The starting design is a minibinder of 79 residues, and all three of its helices lie against the target, a bacterial metal-sulfur cluster assembly factor.

Target sequence: MLSKDELLELIRPVIDPEVGFSIVDMGLIYEAAHNEDGTVNVTMTLTTPMCPLGPQIADEVVATLEKHPDISQATLQWSFSPSWNPATMASDEVKWAMGIFS

Starting design: SLPSSPAEARRFLRDNFRAMREAHEAFKAYLEENPSEDSERLLERFKAALGEVRRAVMAEAARFLSREEIREAIKEALQ

Predicted structure:
Amino acid sequence: MLSKDELLELIRPVIDPEVGFSIVDMGLIYEAAHNEDGTVNVTMTLTTPMCPLGPQIADEVVATLEKHPDISQATLQWSFSPSWNPATMASDEVKWAMGIFS
Amino acid sequence: SLPSSPAEARRFLRDNFRAMREAHEAFKAYLEENPSEDSERLLERFKAALGEVRRAVMAEAARFLSREEIREAIKEALQ
Repeated sequence: MLSKDELLELIRPVIDPEVGFSIVDMGLIYEAAHNEDGTVNVTMTLTTPMCPLGPQIADEVVATLEKHPDISQATLQWSFSPSWNPATMASDEVKWAMGIFS
Repeated sequence: SLPSSPAEARRFLRDNFRAMREAHEAFKAYLEENPSEDSERLLERFKAALGEVRRAVMAEAARFLSREEIREAIKEALQ
């Protein structure tokens, strides 16, 4: 079974096209778990609940995960609680690029 | 000094973002070692000034680099 960190590395190439950073580095992936039956469950958020690109990003996450030989199926659930907060959730590189000093 | 090519702009971004991070960390450390009732106000004023420098650095780099190239350069600088 892949760890959460390994799953995040698989997802990292997926880019938010509006912001231009990896959705992982932005802190948009709240949870990722690989189950014993080979399925992966992902919980993620968006920069805003009204983001029109959400379905496209979700499809890319699922497709990227399902390329892995040990992942039989990936499903993605949306969560907007907590609200996305880049000051506490994004990587240092993303925060500096966005002008967030924490 | 201001960059005049894409290669110089990448170095300009790297050097400035590393310097800004170092200054920010040093200022926070100074405030922790020298606490006062004004520490929060001083930190917020420092962050505002840092934001102005960042904006100027980004604007200058944008004369030579795409948004994607700038984001990659910052990521590489701060890894």

The structures here are models, and every effect on binding is computed from them rather than measured.

Binder residues Phe17, Met20, Arg21 and His24 on helix 1, Leu50 on helix 2 and Leu78 on helix 3 surround the target's Trp96. His24 and Leu50 also meet target Phe101, in a neighbouring loop. Binder Lys28, Lys47 and Arg54 hydrogen-bond to the target backbone at Ser102, Phe101 and Ala97, respectively. On helix 3, Arg71 reaches target Gly20 and Phe21, Ile74 rests on target Ala97, and Lys75 forms a salt bridge with target Asp25. Each new design makes swaps in the current lead, initially this one, and is compared with it.

What does R71L do on helix 3? The design comes out about level in the prediction, so the starting design remains the lead. Leucine keeps arginine's contact with target Gly20 and Phe21, but its side chain cannot hydrogen-bond to the Gly20 backbone. Binder Arg67 gains a bond to the backbone of target Val19, which may offset the loss.

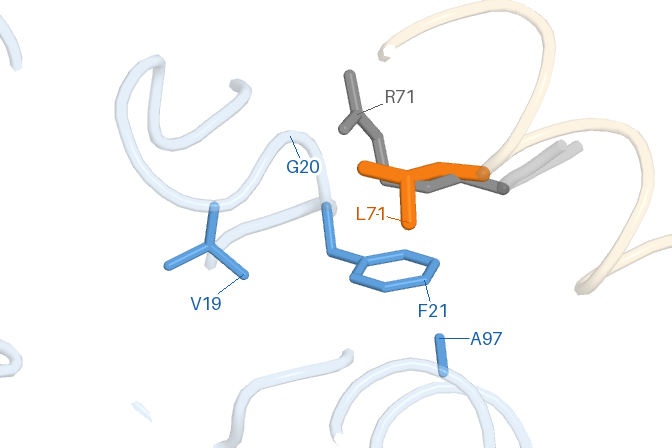
R71L beside target Val19, Gly20 and Phe21, with the old side chain gray, the new one orange and the target's residues blue. The close-ups each come from a single predicted structure, whose polar contacts are dashed; some don't hold up in repeat predictions, and the text doesn't count them.

How does L50M, on helix 2, fare? It comes out behind in the prediction and is dropped. Leucine sits against target Trp96 and Phe101, whereas the methionine design has no reliable modelled placement. Both side chains are hydrophobic, so leucine's branched shape may suit these rings better than a longer, more flexible chain.

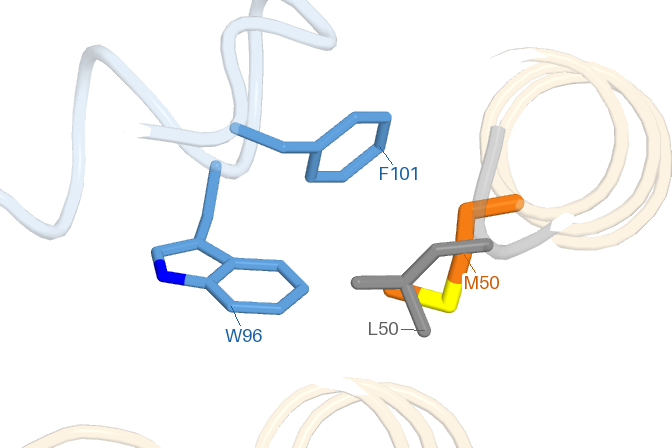
L50M with target Trp96 and Phe101.

What happens with R71H? This design comes out ahead in the prediction and becomes the current lead. Like arginine, histidine touches target Gly20 and Phe21 and hydrogen-bonds to the Gly20 backbone, while binder Arg67 gains a bond to the backbone of target Pro17. A compact ring may make the same contacts with less flexibility to give up.

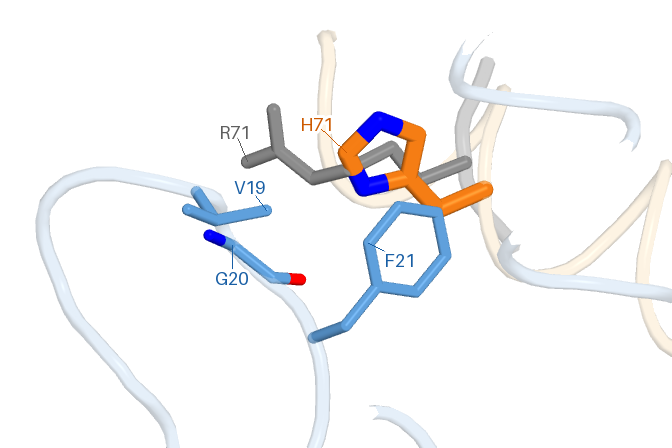
R71H next to target Val19, Gly20 and Phe21.

Where does L50I/H71V/K75Y land? Far behind in the prediction, and the lead is unchanged. The swaps alter the leucine against target Trp96 and Phe101, remove the histidine that bonds to target Gly20, and take away the positive charge paired with target Asp25. The model cannot place this binder with confidence, and any of these changes could be responsible.

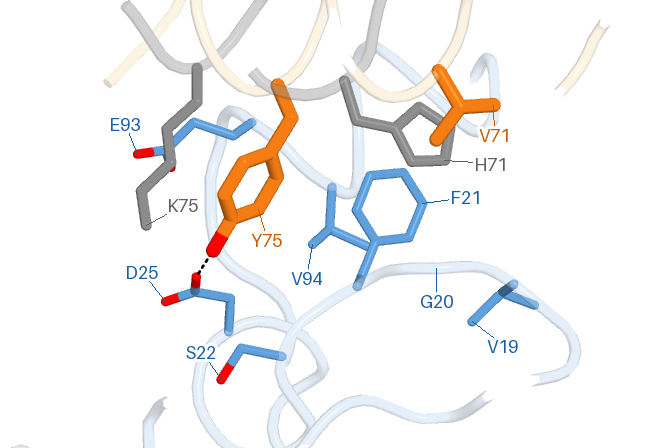
K75Y and H71V near target Gly20, Phe21, Asp25 and Glu93.

How does R21Q/K47Q/R67M, with a swap on each helix, compare? It comes out far behind in the prediction and is set aside. In the lead, binder Arg21 lies against target Trp96, Lys47 bonds to the backbone of target Phe101, and Arg67 bonds to that of target Pro17 and Glu18. All become neutral, and methionine cannot donate arginine's hydrogen bonds. With no dependable pose, their separate effects are unknown.

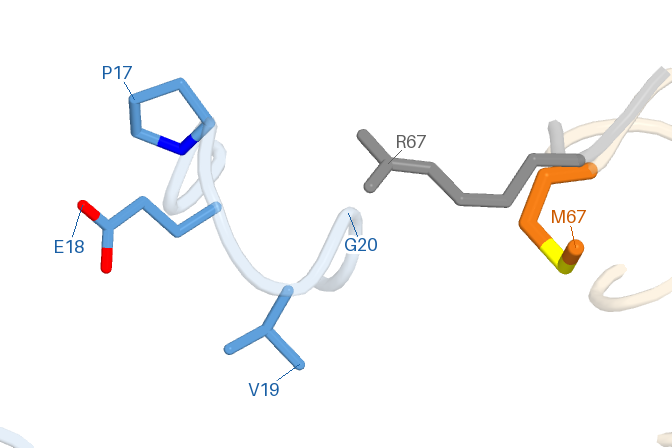
R67M by target Pro17, Glu18, Val19 and Gly20.

What comes of H24F on helix 1? The prediction puts it ahead, making it the current lead. Histidine touches target Trp96, Phe101 and Ser102, and phenylalanine stays against Trp96 and Phe101, while binder Arg54 loses contact with Phe101. The gain probably reflects the quality of the contact, since a nonpolar ring is a natural partner for aromatic neighbours and is easier to bury than histidine.

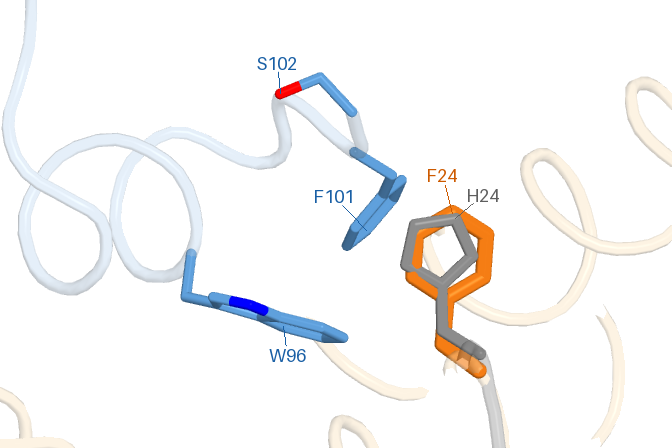
H24F with target Trp96, Phe101 and Ser102.

And what of F17W/K47I? The pair comes out far behind in the prediction and is not kept. Binder Phe17 lies against target Trp96, where a bulkier tryptophan might crowd the fit. Isoleucine at 47 cannot supply lysine's hydrogen bond to the target's Phe101 backbone. The modelled pose is too uncertain to confirm either explanation.

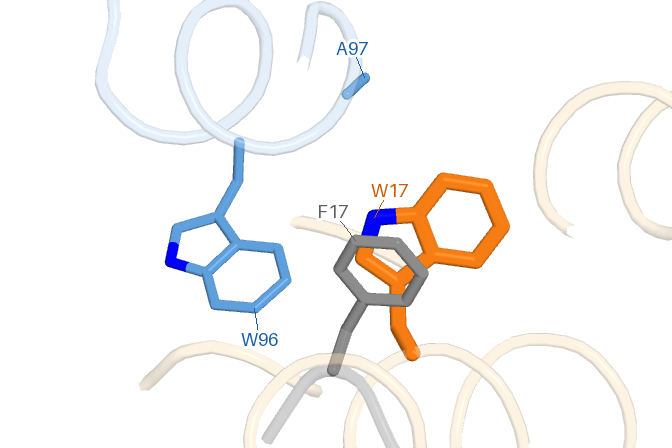
F17W near target Trp96 and Ala97.

What is the effect of A62R/R67G/K75R? This design falls behind in the prediction, leaving the lead as it is. Binder position 62, on helix 2, has no lasting target contact before or after. Arg75 preserves lysine's salt bridge with target Asp25 and its contact with Glu93. Gly67 gives up the bonds to the backbone of target Pro17 and Glu18, and binder Leu50 slips off target Trp96. Losses with nothing new in return may explain the result, though no swap is isolated.

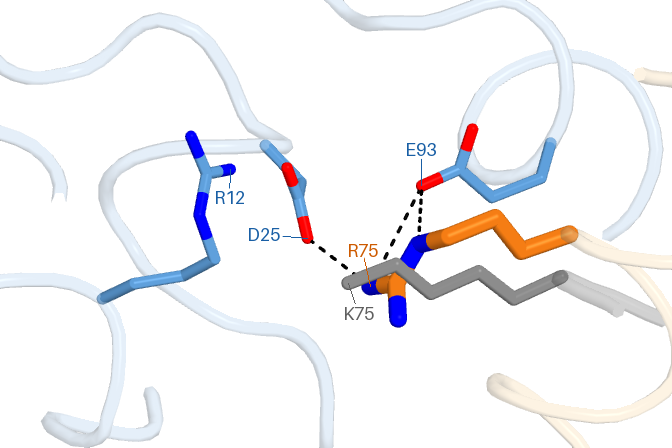
K75R among target Arg12, Asp25 and Glu93.

How does K47Q/G51D/R67G/H71L turn out? It comes out ahead in the prediction, and the whole set passes into the current lead. Binder Leu71 trades histidine's bond to target Gly20 for contact with Phe21, Glu93 and Val94. Gln47 stays against target Phe101 without lysine's hydrogen bond, Asp51 only grazes the target, and Gly67 again gives up arginine's bonds.

Elsewhere, binder Arg54, Met58 and Ile74 gain contact with target Phe101, Ala97 and Glu93, respectively. Binder Lys75 loses its salt bridge, Leu50 leaves target Trp96, and Leu78 leaves target Glu93. The binder seems to settle differently, exchanging polar links for nonpolar contact. K47Q and R67G each appeared in a design that fell behind, and leucine at 71 was neutral alone, so the combination probably matters.

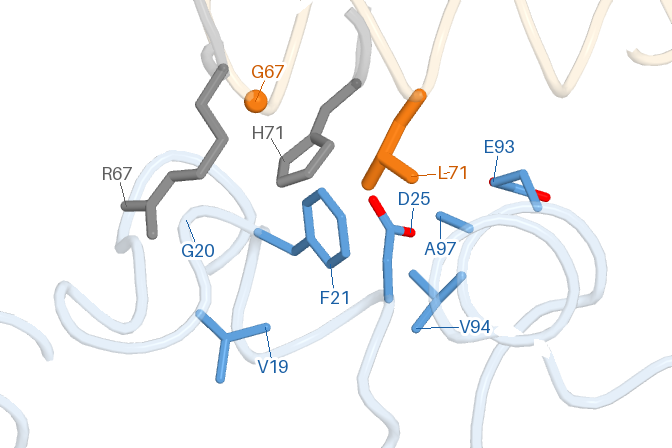
H71L and R67G with target Gly20, Phe21, Glu93 and Val94.

What does F17I/F24V/L71M/K75Q bring? It ends up far behind in the prediction and is discarded, with no trustworthy pose. Smaller aliphatic side chains replace the binder's rings beside target Trp96, plausibly leaving gaps. The swaps also change the leucine against target Phe21 and Val94 and remove the positive charge near target Glu93, so the lost rings are only one possible cause.

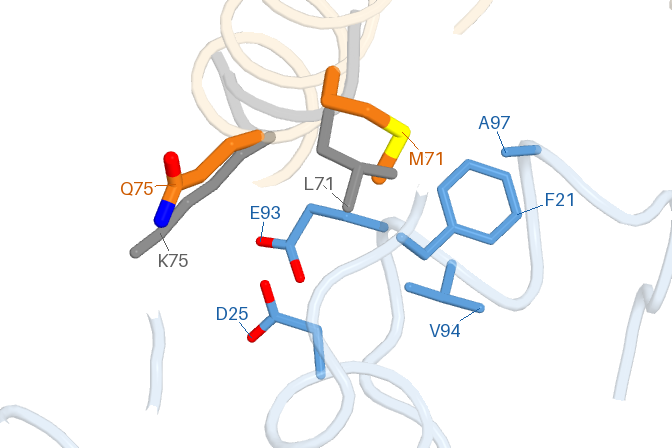
L71M and K75Q near target Phe21, Asp25, Glu93 and Val94.

How does M20G/Q47E/E68P/L71F do? It comes out far behind in the prediction, and the lead stands. Glycine removes the binder methionine that touches target Trp96 and Phe101, and glutamate puts a charge beside Phe101. Proline may distort helix 3 where binder Glu68 meets target Ile15, and phenylalanine adds bulk by target Phe21 and Val94. These remain possibilities, as the model finds no convincing placement.

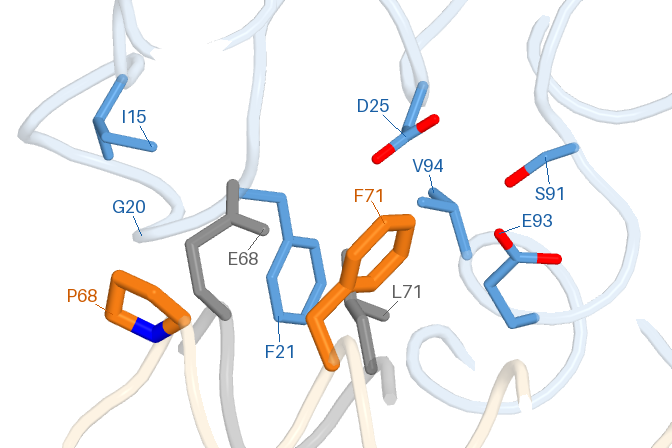
L71F and E68P, laid onto the earlier design's pose, near target Ile15, Phe21 and Val94.

What follows from R21K/K75R? The design comes out ahead in the prediction and takes over as the current lead. Binder position 21 still touches target Trp96, position 75 still touches target Glu93, and both keep a positive charge. The unchanged contacts do not explain the gain.

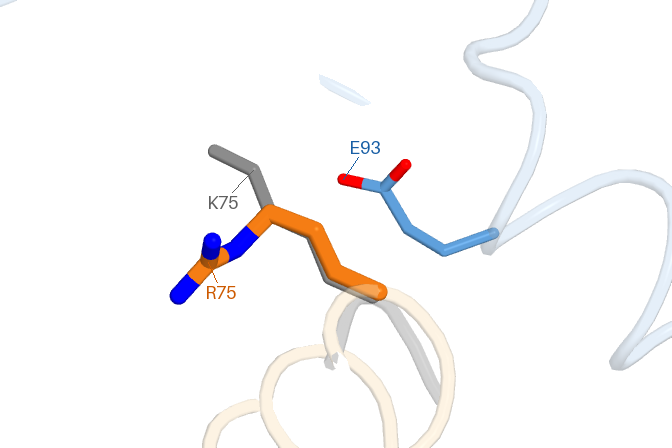
K75R beside target Glu93.

Where does E25D/R45E/A62R stand? Ahead in the prediction, so these swaps are carried forward. Binder position 25 loses a faint contact with target Ser102, and position 45 makes no steady contact either way. Arg62 reaches where alanine could not, hydrogen-bonding to the backbone of target Val19. That bond is a plausible source of the gain, but the swap is not isolated, and the same arginine found no partner in an earlier design.

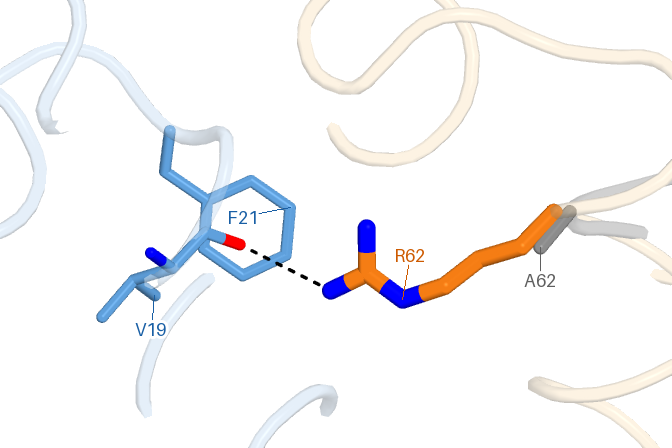
A62R with target Val19 and Phe21.

What about L50V/M58Q/G67Q/L71E? This set comes out far behind in the prediction and is left out. It shortens the binder leucine against target Phe101, makes the methionine against target Ala97 polar, and adds a side chain by target Gly20. It also brings a negative charge to position 71, near target Asp25 and Glu93, where repulsion is likely. No credible pose emerges to separate these effects.

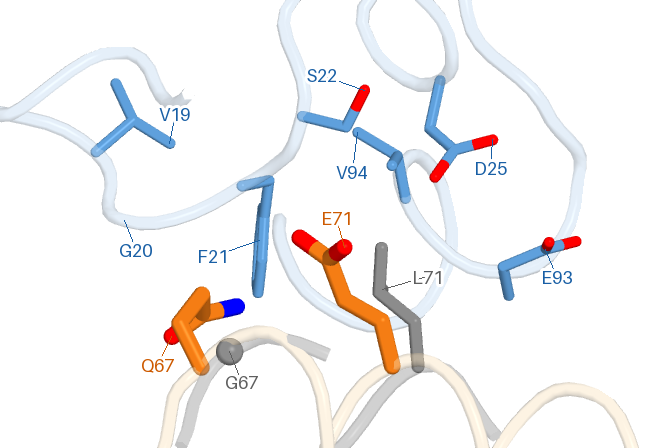
L71E and G67Q, laid onto the earlier design's pose, near target Gly20, Phe21, Asp25 and Glu93.

How does R54A, on helix 2, affect the design? The prediction places it far behind, and arginine stays. Binder Arg54 hydrogen-bonds to the backbone of target Ala97 and runs along Met98, Gly99 and Phe101. Alanine has neither the reach nor the donor groups, and the model no longer settles on a pose. As this is the only swap, it suggests that Arg54 anchors the interface.

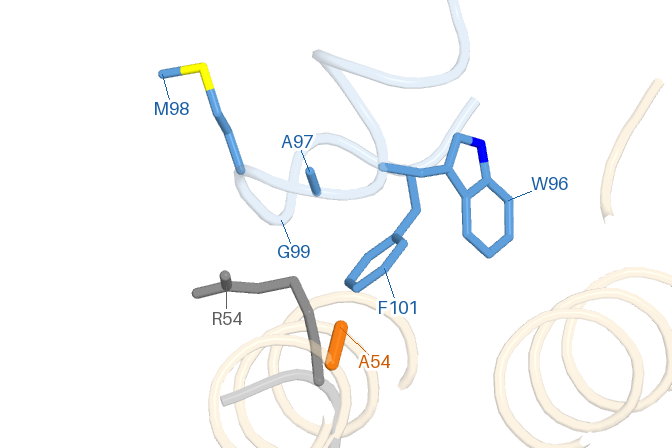
R54A, laid onto the earlier design's pose, with target Ala97, Met98, Gly99 and Phe101.

What does D51N/L71G do? It comes out far behind in the prediction and is not adopted. Binder Asn51 makes fuller contact with target Phe101 than aspartate does. Gly71, however, only brushes target Phe21 and Glu93, where leucine meets both of them as well as Asp25 and Val94. The emptied space, along with glycine's tendency to loosen a helix, is the likelier cause, though the swaps come together.

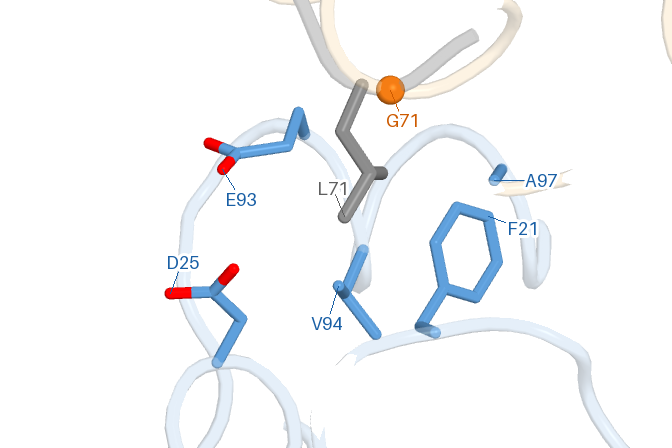
L71G with target Phe21, Asp25, Glu93 and Val94.

How does G67L, on helix 3, fare? It comes out behind in the prediction, so glycine remains. Leucine presses against target Gly20, which glycine only skims. Meanwhile binder Phe17 and Met58 lose contact with target Ala97, and Arg62 loses its bond to target Val19. In this arrangement, the added bulk may push the binder away from more useful contacts.

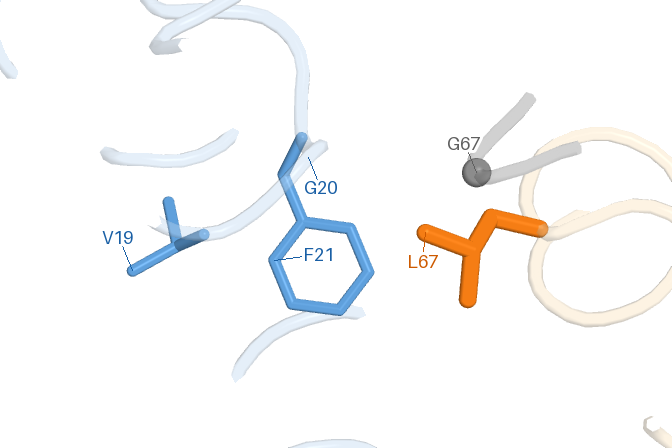
G67L next to target Val19, Gly20 and Phe21.

The best design overall is the lead reached with E25D/R45E/A62R. It carries R21K/H24F/E25D/R45E/K47Q/G51D/A62R/R67G/R71L/K75R relative to the start and comes out far ahead of it in the prediction, with a confidently modelled interface.

Final design: SLPSSPAEARRFLRDNFRAMKEAFDAFKAYLEENPSEDSERLLEEFQAALDEVRRAVMAEARRFLSGEEILEAIREALQ

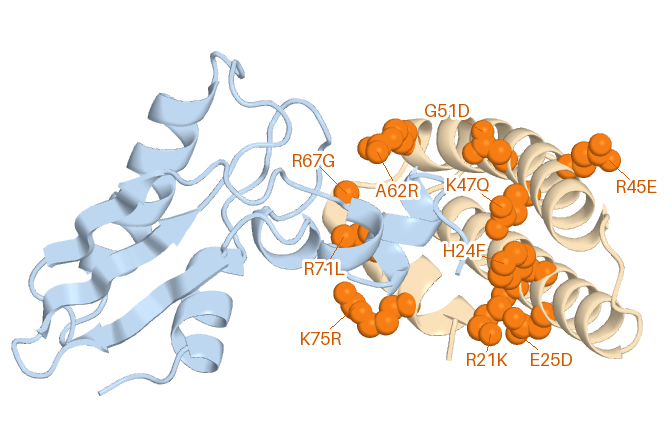
The final complex, with the target pale blue, the binder pale orange and the side chains that differ from the start as orange spheres.

For this target, the predictions favor a largely hydrophobic cradle around its Trp96 and Phe101, built from binder Phe17, Met20, Phe24, Leu50 and Leu78. Single swaps support phenylalanine over histidine at 24 and leucine over methionine at 50. They also mark Arg54, a long hydrogen-bond donor reaching the target's Ala97 backbone, as one to keep. In the final model, binder Gln47 and Arg62 add bonds to the backbone of target Phe101 and Val19, and Met58 and Ile74 cover target Ala97.

On helix 3, the favored arrangement has leucine at 71 against target Phe21 and Val94, and a positive side chain at 75, where arginine now forms a salt bridge with target Glu93. With that arrangement, the predictions disfavor leucine's bulk at 67. Evidence from combined swaps also cautions against glycine or a negative charge at 71, proline within helix 3, and smaller side chains around the target's Trp96.